User: The target is the bacillithiol system redox-active protein YtxJ from Weeksellaceae.

Target sequence: MSIFNNIFGGNSNGSSLKEFWNEIQSSEDLEAAVEASKLGKVVIFKHSTRCMISKTVLRNFERQIESESVDLLKFYYLDLLNHRDISNEIAQKFSVVHQSPQIVVIENSQVIHHASHDNIDLSLILAL

Starting minibinder: SYKSYFYAQNDYIFDMIPDERERRRAARRLRRRTRRMKRLARRRGDAEAYTFFYYFEYVLRGV

Expert: Every structure here is computed, and every verdict on binding comes from a prediction, not a measurement.

User: What do p.Asp11Ala, p.Ile17Ser and p.Tyr55Thr do to the starting binder?

Expert: Predicted affinity decreases, so the starting design remains the parent. Neither version has a reliable placement on the target, so contacts cannot explain the drop.

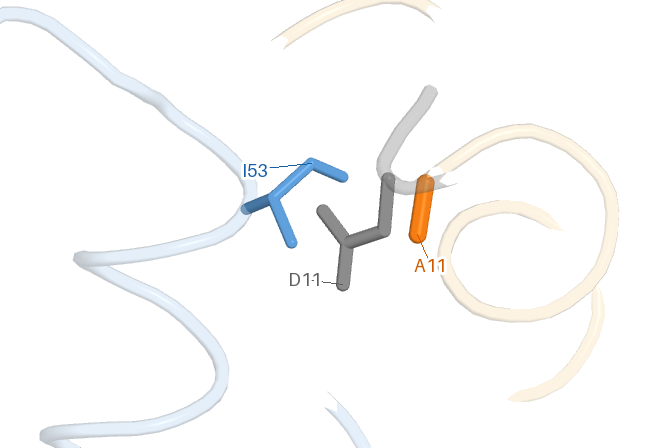
The change p.Asp11Ala beside target Ile53, with the parent laid onto the mutant's pose, the old side chain gray, the new one orange and the target's residues blue. In every panel, a dashed line is a polar contact in that particular model; the text follows the consensus of the predictions, so the two can differ.

User: What about p.Asn10Ile, p.Met16Thr and p.Val59Ala?

Expert: Predicted affinity stays about level, and the parent stands. These changes in helices 1 and 3 leave the binding mode unresolved, so the tie says little about what each position tolerates.

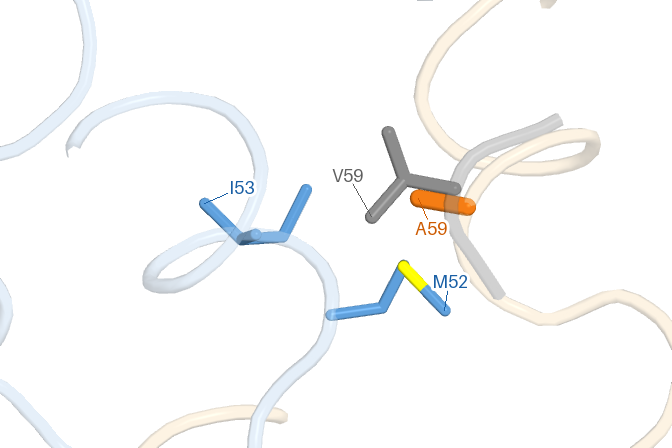
The change p.Val59Ala near target Met52 and Ile53, with the parent laid onto the mutant's pose.

User: And p.Met16Trp alone?

Expert: It decreases predicted affinity and is dropped. A bulky indole replaces a flexible side chain at the end of helix 1, but there is no dependable complex to show why that hurts.

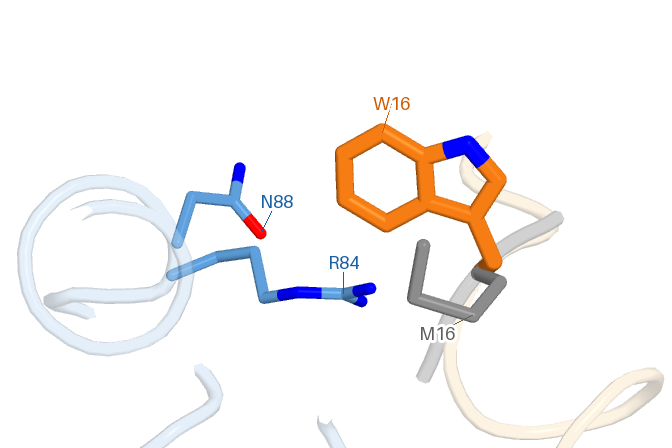
The change p.Met16Trp near target Arg84 and Asn88, with the parent overlaid on the mutant's pose.

User: How does p.Met16Tyr compare with the parent?

Expert: Predicted affinity increases, and this mutant becomes the parent. The binder now takes a defined position, with its Tyr16 against target His98. Tyrosine's flat ring may suit the histidine in a way that flexible methionine and larger tryptophan do not.

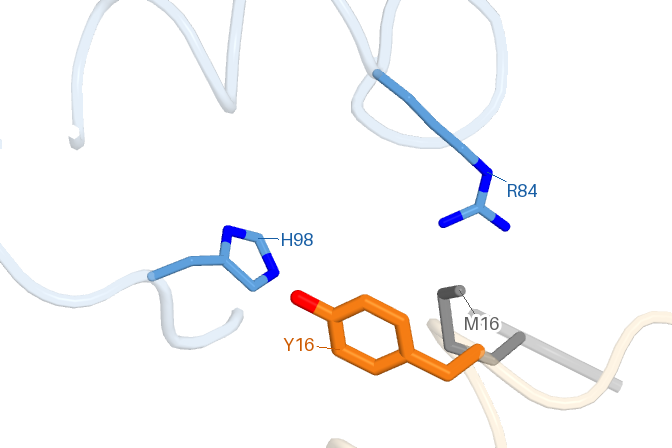
The change p.Met16Tyr with target Arg84 and His98.

User: What happens with p.Tyr7Lys, p.Asp15Pro and p.Tyr16Leu?

Expert: Predicted affinity decreases sharply, and the mutant cannot be placed with confidence. In the parent, which stays, Tyr7 rests against target Ile53, His117 and Asp118, and Tyr16 against target His98. Binder Asp15 hydrogen-bonds to target Ser48, His98 and Ser100, with a backbone bond to Arg84. All three side chains go at once, and proline may also distort helix 1, so no single change can be blamed.

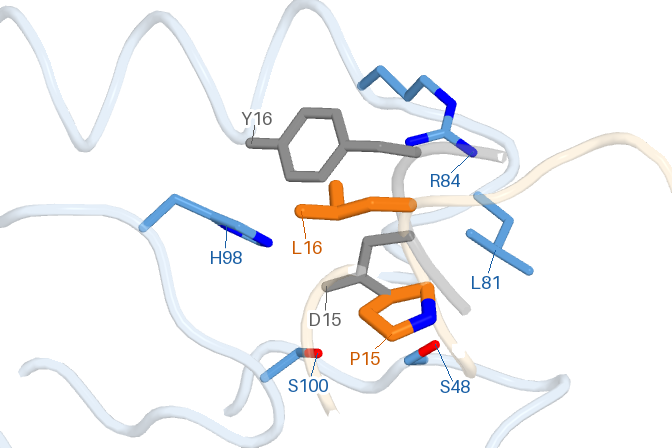
The changes p.Asp15Pro and p.Tyr16Leu near target Ser48, Arg84, His98 and Ser100, with the mutant laid onto the parent's pose.

User: What do p.Pro18Asp and p.Val59Phe do?

Expert: They bring a large increase in predicted affinity, and both carry forward. In the binder's loop, Pro18 has no lasting contact, whereas Asp18 forms salt bridges with target Arg50 and Arg84. Binder Ile17 also gains a backbone hydrogen bond to target Arg50. On helix 3, Phe59 keeps valine's contacts with target Met52 and Ile53 and reaches Thr56 too. Charge pairing and broader nonpolar coverage could both contribute.

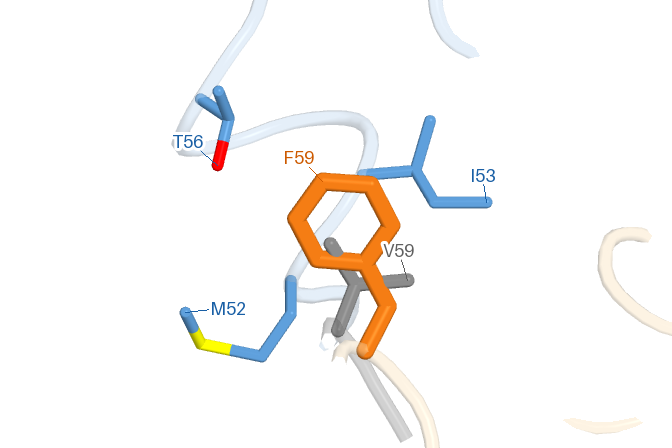
The change p.Val59Phe with target Met52, Ile53 and Thr56.

User: How about p.Asn10Tyr, p.Thr34Val and p.Gly62Asn?

Expert: Predicted affinity decreases steeply, so none is kept. Binder Asn10 only grazes target Cys51 and Ile53, while Tyr10 presses on both and hydrogen-bonds to the backbone of Met52 and Ile53. However, binder Tyr7, Asp11 and Phe14 lose their packing against target Asp118, His117 and Arg50, respectively. Binder positions 34 and 62 engage nothing consistently in either version. The large ring may win its contacts by displacing the rest of helix 1.

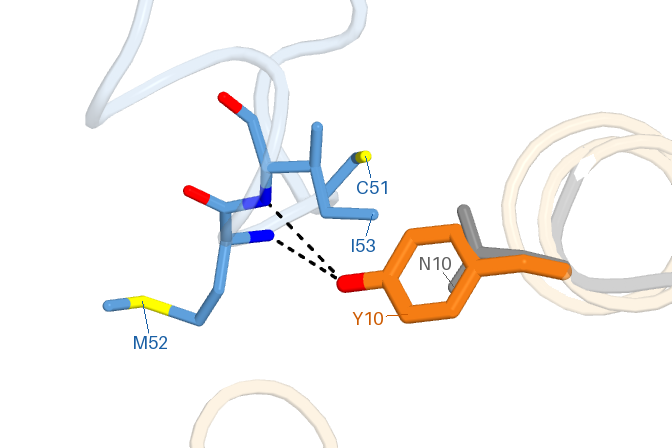
The change p.Asn10Tyr with target Cys51, Met52 and Ile53, the parent overlaid on the mutant's pose.

User: What does p.Tyr7Val do by itself?

Expert: It greatly decreases predicted affinity, and the parent keeps Tyr7. That tyrosine spans target Ile53, His117 and Asp118 and hydrogen-bonds to Asp118, whereas valine meets only His117. It probably lacks the reach for this patch, and it has no hydroxyl to offer.

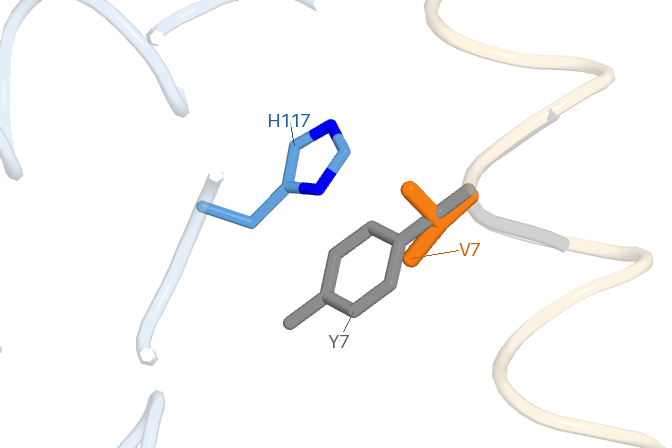
The change p.Tyr7Val beside target His117, with the parent laid onto the mutant's pose.

User: And p.Phe14Ile?

Expert: The decrease in predicted affinity is large, so Phe14 stays in helix 1. Both residues lie against target Arg50 and Cys51 and make a backbone hydrogen bond to Arg50, so the contacts do not explain the gap. Possibly a flat ring covers the arginine better than a branched side chain.

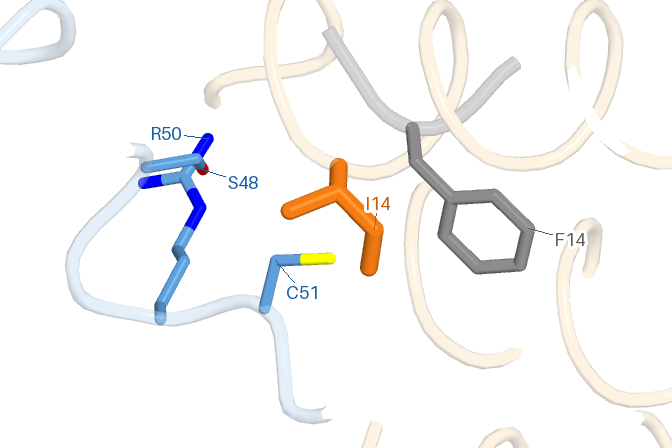
The change p.Phe14Ile with target Ser48, Arg50 and Cys51.

User: What comes of p.Tyr55Asn, p.Phe56Met and p.Gly62Phe?

Expert: Predicted affinity increases, making this the new parent. Near the binder's C-terminus, Phe62 settles against target Met52, where glycine has no stable contact. Binder Met56 meets target Ile53 as the phenylalanine does, and position 55 stays out of the interface. Extra hydrophobic coverage of Met52 is a plausible reason, though that change is not isolated.

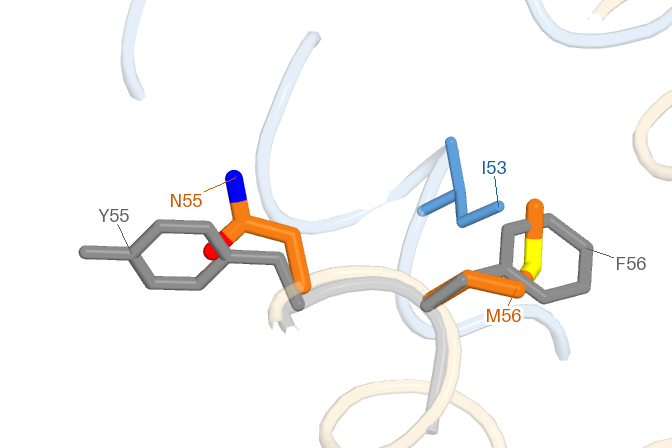
The changes p.Tyr55Asn and p.Phe56Met with target Ile53.

User: How does p.Tyr16Trp fare?

Expert: This mutant's predicted affinity decreases, and tyrosine stays. Binder Trp16 leans on target Arg84 instead of His98, while binder Tyr7 loses its packing with target Ile53 and Asp118. Tryptophan also ranks below methionine in the starting design, which suggests that the larger ring fits poorly here.

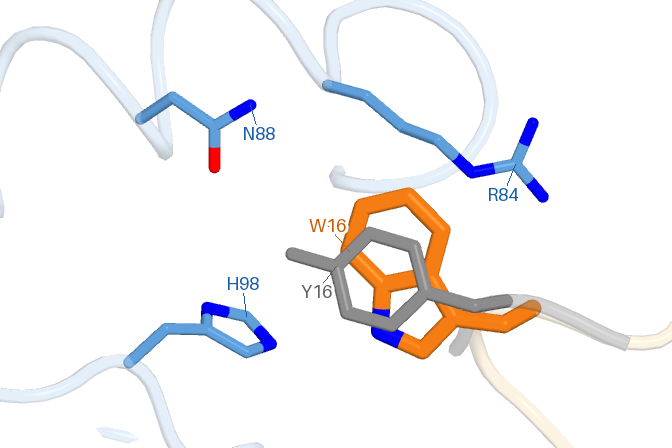
The change p.Tyr16Trp with target Arg84, Asn88 and His98.

User: What about p.Asn10Ser, p.Lys38Arg and p.Thr51Asn?

Expert: Predicted affinity is essentially unchanged, and the parent is retained. Binder Asn10 brushes target Cys51 and Ile53, and serine brushes only Ile53. Binder positions 38 and 51 have no persistent target partner before or after, so little seems to be at stake.

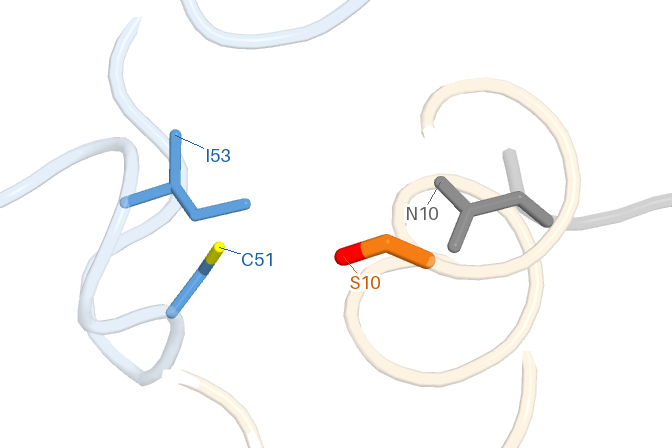
The change p.Asn10Ser with target Cys51 and Ile53.

User: And p.Tyr7Val together with p.Asp15Ser and p.Ile17Tyr?

Expert: Predicted affinity decreases greatly, and the mutant is set aside. The binder shifts, with Val7 lying against target Phe4, Met52 and Ile53, out of contact with His117 and Asp118. Binder Ser15 still bonds to target Arg84, His98 and Ser100 but loses Ser48 and Leu80. Binder Tyr17 skims target Arg84 and lacks isoleucine's backbone bond to Arg50, while binder Asp11 lets go of target Ser100 and His117. New contacts from binder Lys3, Asn10 and Asp11 apparently do not compensate. Since p.Tyr7Val is very costly alone, the effect of the other two is unclear.

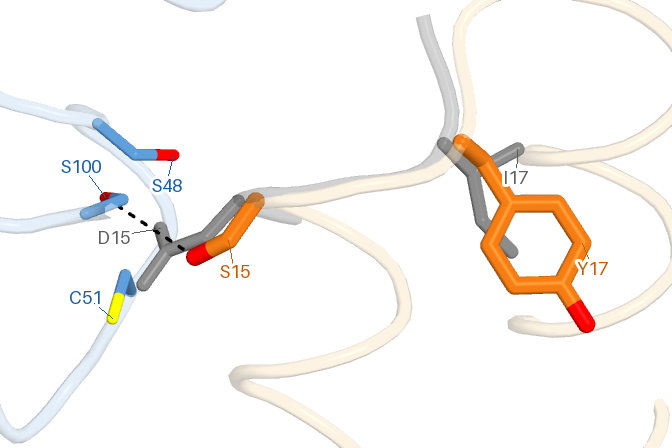
The changes p.Asp15Ser and p.Ile17Tyr near target Ser48, Cys51 and Ser100, with the parent laid onto the mutant's pose.

User: What do p.Thr34Ala and p.Asn55Gln do?

Expert: They leave predicted affinity about where it is, and neither is adopted. These positions, in binder helices 2 and 3, make no regular contact with the target in either form, which fits the result.

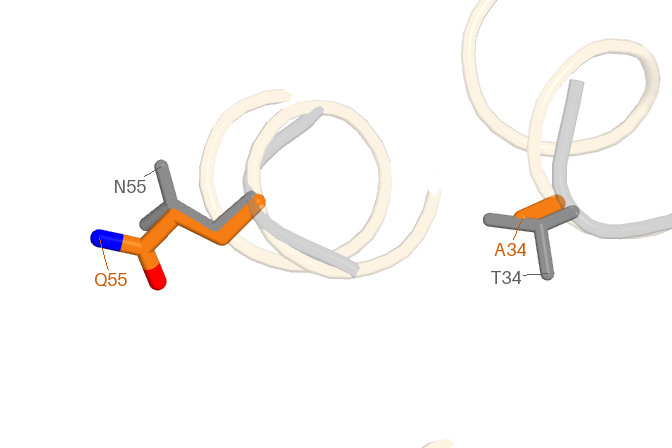
The changes p.Asn55Gln and p.Thr34Ala, with no target residue near enough to draw.

User: How about p.Asp11Ser and p.Phe62Thr?

Expert: A large decrease in predicted affinity follows, so the parent stands. Binder Ser11 keeps the hydrogen bond to the backbone of target Ser100 but loses aspartate's bond and packing with His117. Binder Thr62 scarcely reaches target Met52, which phenylalanine covers. Binder Tyr7 and Tyr16 also stop packing against target Asp118 and His98, respectively. Either smaller side chain, or both, could be responsible.

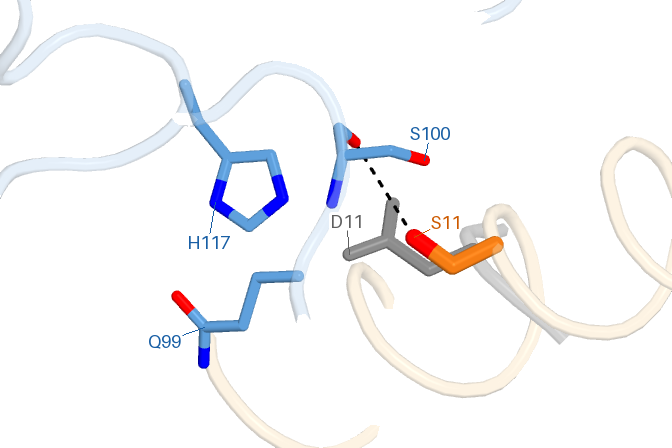
The change p.Asp11Ser with target Gln99, Ser100 and His117.

User: What happens with p.Lys38Arg, p.Phe59Met and p.Arg61Ser?

Expert: Predicted affinity holds roughly steady, and the parent remains. Like phenylalanine, binder Met59 contacts target Met52, Ile53 and Thr56, suggesting that a long nonpolar side chain can stand in for the ring. Binder positions 38 and 61 stay clear of the interface. Binder Phe6 takes over from Tyr7 against target Ile53, Tyr7 loses its bond to target Asp118, and binder Tyr16 leaves target His98, with no clear net cost.

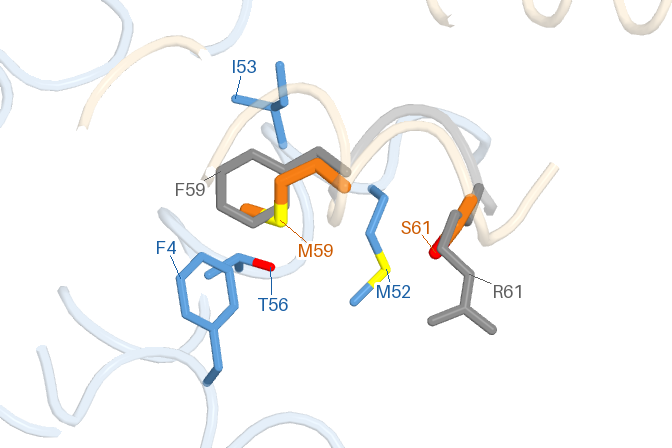
The changes p.Phe59Met and p.Arg61Ser near target Phe4, Met52, Ile53 and Thr56, with the parent overlaid on the mutant's pose.

User: And p.Ala8Gly with p.Asn10Ala?

Expert: Predicted affinity decreases sharply, and both are discarded. Binder position 8 has no firm contact either way, Ala10 keeps only a light touch on target Ile53, and binder Phe14 stops packing against target Arg50. Serine appears tolerated at position 10, so glycine loosening helix 1 is a reasonable but unproven explanation.

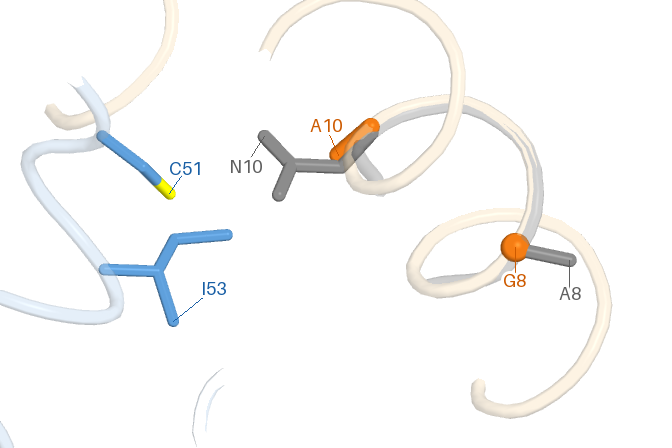
The changes p.Asn10Ala and p.Ala8Gly with target Cys51 and Ile53.

User: What about p.Lys3Glu, p.Asp15Glu and p.Arg23Pro?

Expert: Together they greatly decrease predicted affinity, leaving no trustworthy pose, so the parent stays. Binder Lys3 lightly touches target Asp118, which could repel a glutamate. Binder Glu15 may be too long for aspartate's bonds to target Ser48, His98 and Ser100. Binder Arg23 lies against target Arg50 despite their like charges, and proline removes that charge but may break helix 2. These effects cannot be separated.

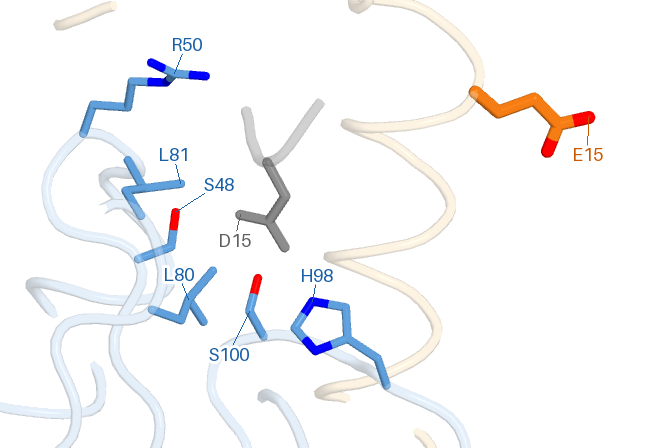
The change p.Asp15Glu near target Ser48, Arg50, Leu80, His98 and Ser100, with the mutant laid onto the parent's pose.

User: Which design ranks highest overall?

Expert: It is the current parent, carrying p.Met16Tyr, p.Pro18Asp, p.Tyr55Asn, p.Phe56Met, p.Val59Phe and p.Gly62Phe. Its predicted affinity is far above the starting design's, and its interface is modelled with confidence.

Its sequence: SYKSYFYAQNDYIFDYIDDERERRRAARRLRRRTRRMKRLARRRGDAEAYTFFYNMEYFLRFV

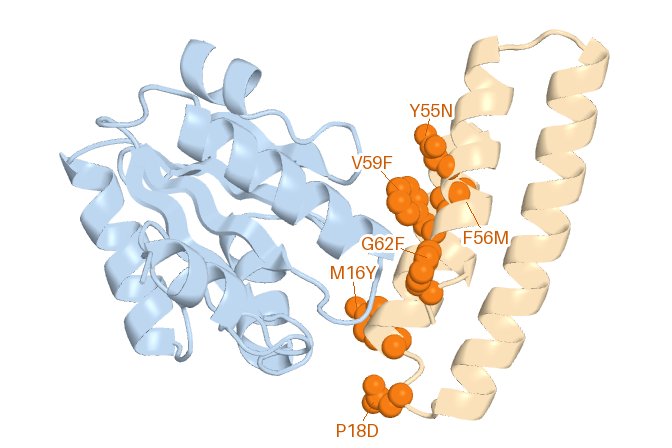
The whole final complex, with the target pale blue, the binder pale orange and the side chains that differ from the start as orange spheres.

User: What does this target want from a binder?

Expert: On helix 1, the predictions favor aromatic rings alongside short acidic side chains. Binder Tyr7 spans target Ile53, His117 and Asp118, binder Phe14 covers target Arg50 and Cys51, and binder Tyr16 meets target His98. Single changes support all three choices. Binder Asp11 bonds to target Ser100 and His117, and binder Asp15 to target Ser48, His98 and Ser100, though both are tested only in combinations.

Combined changes also favor an acidic residue at binder position 18, pairing with target Arg50 and Arg84, and sizeable nonpolar residues at 56, 59 and 62, over target Met52, Ile53 and Thr56. Phenylalanine or methionine appears to serve at 59, while binder positions 34, 38, 51, 55 and 61 seem tolerant.

The predictions argue against valine at binder position 7, isoleucine at 14 and tryptophan at 16. Less directly, they discourage a bulky ring at 10, replacing the aspartate at 11 or 15, and putting proline or glycine into the helices that present these contacts.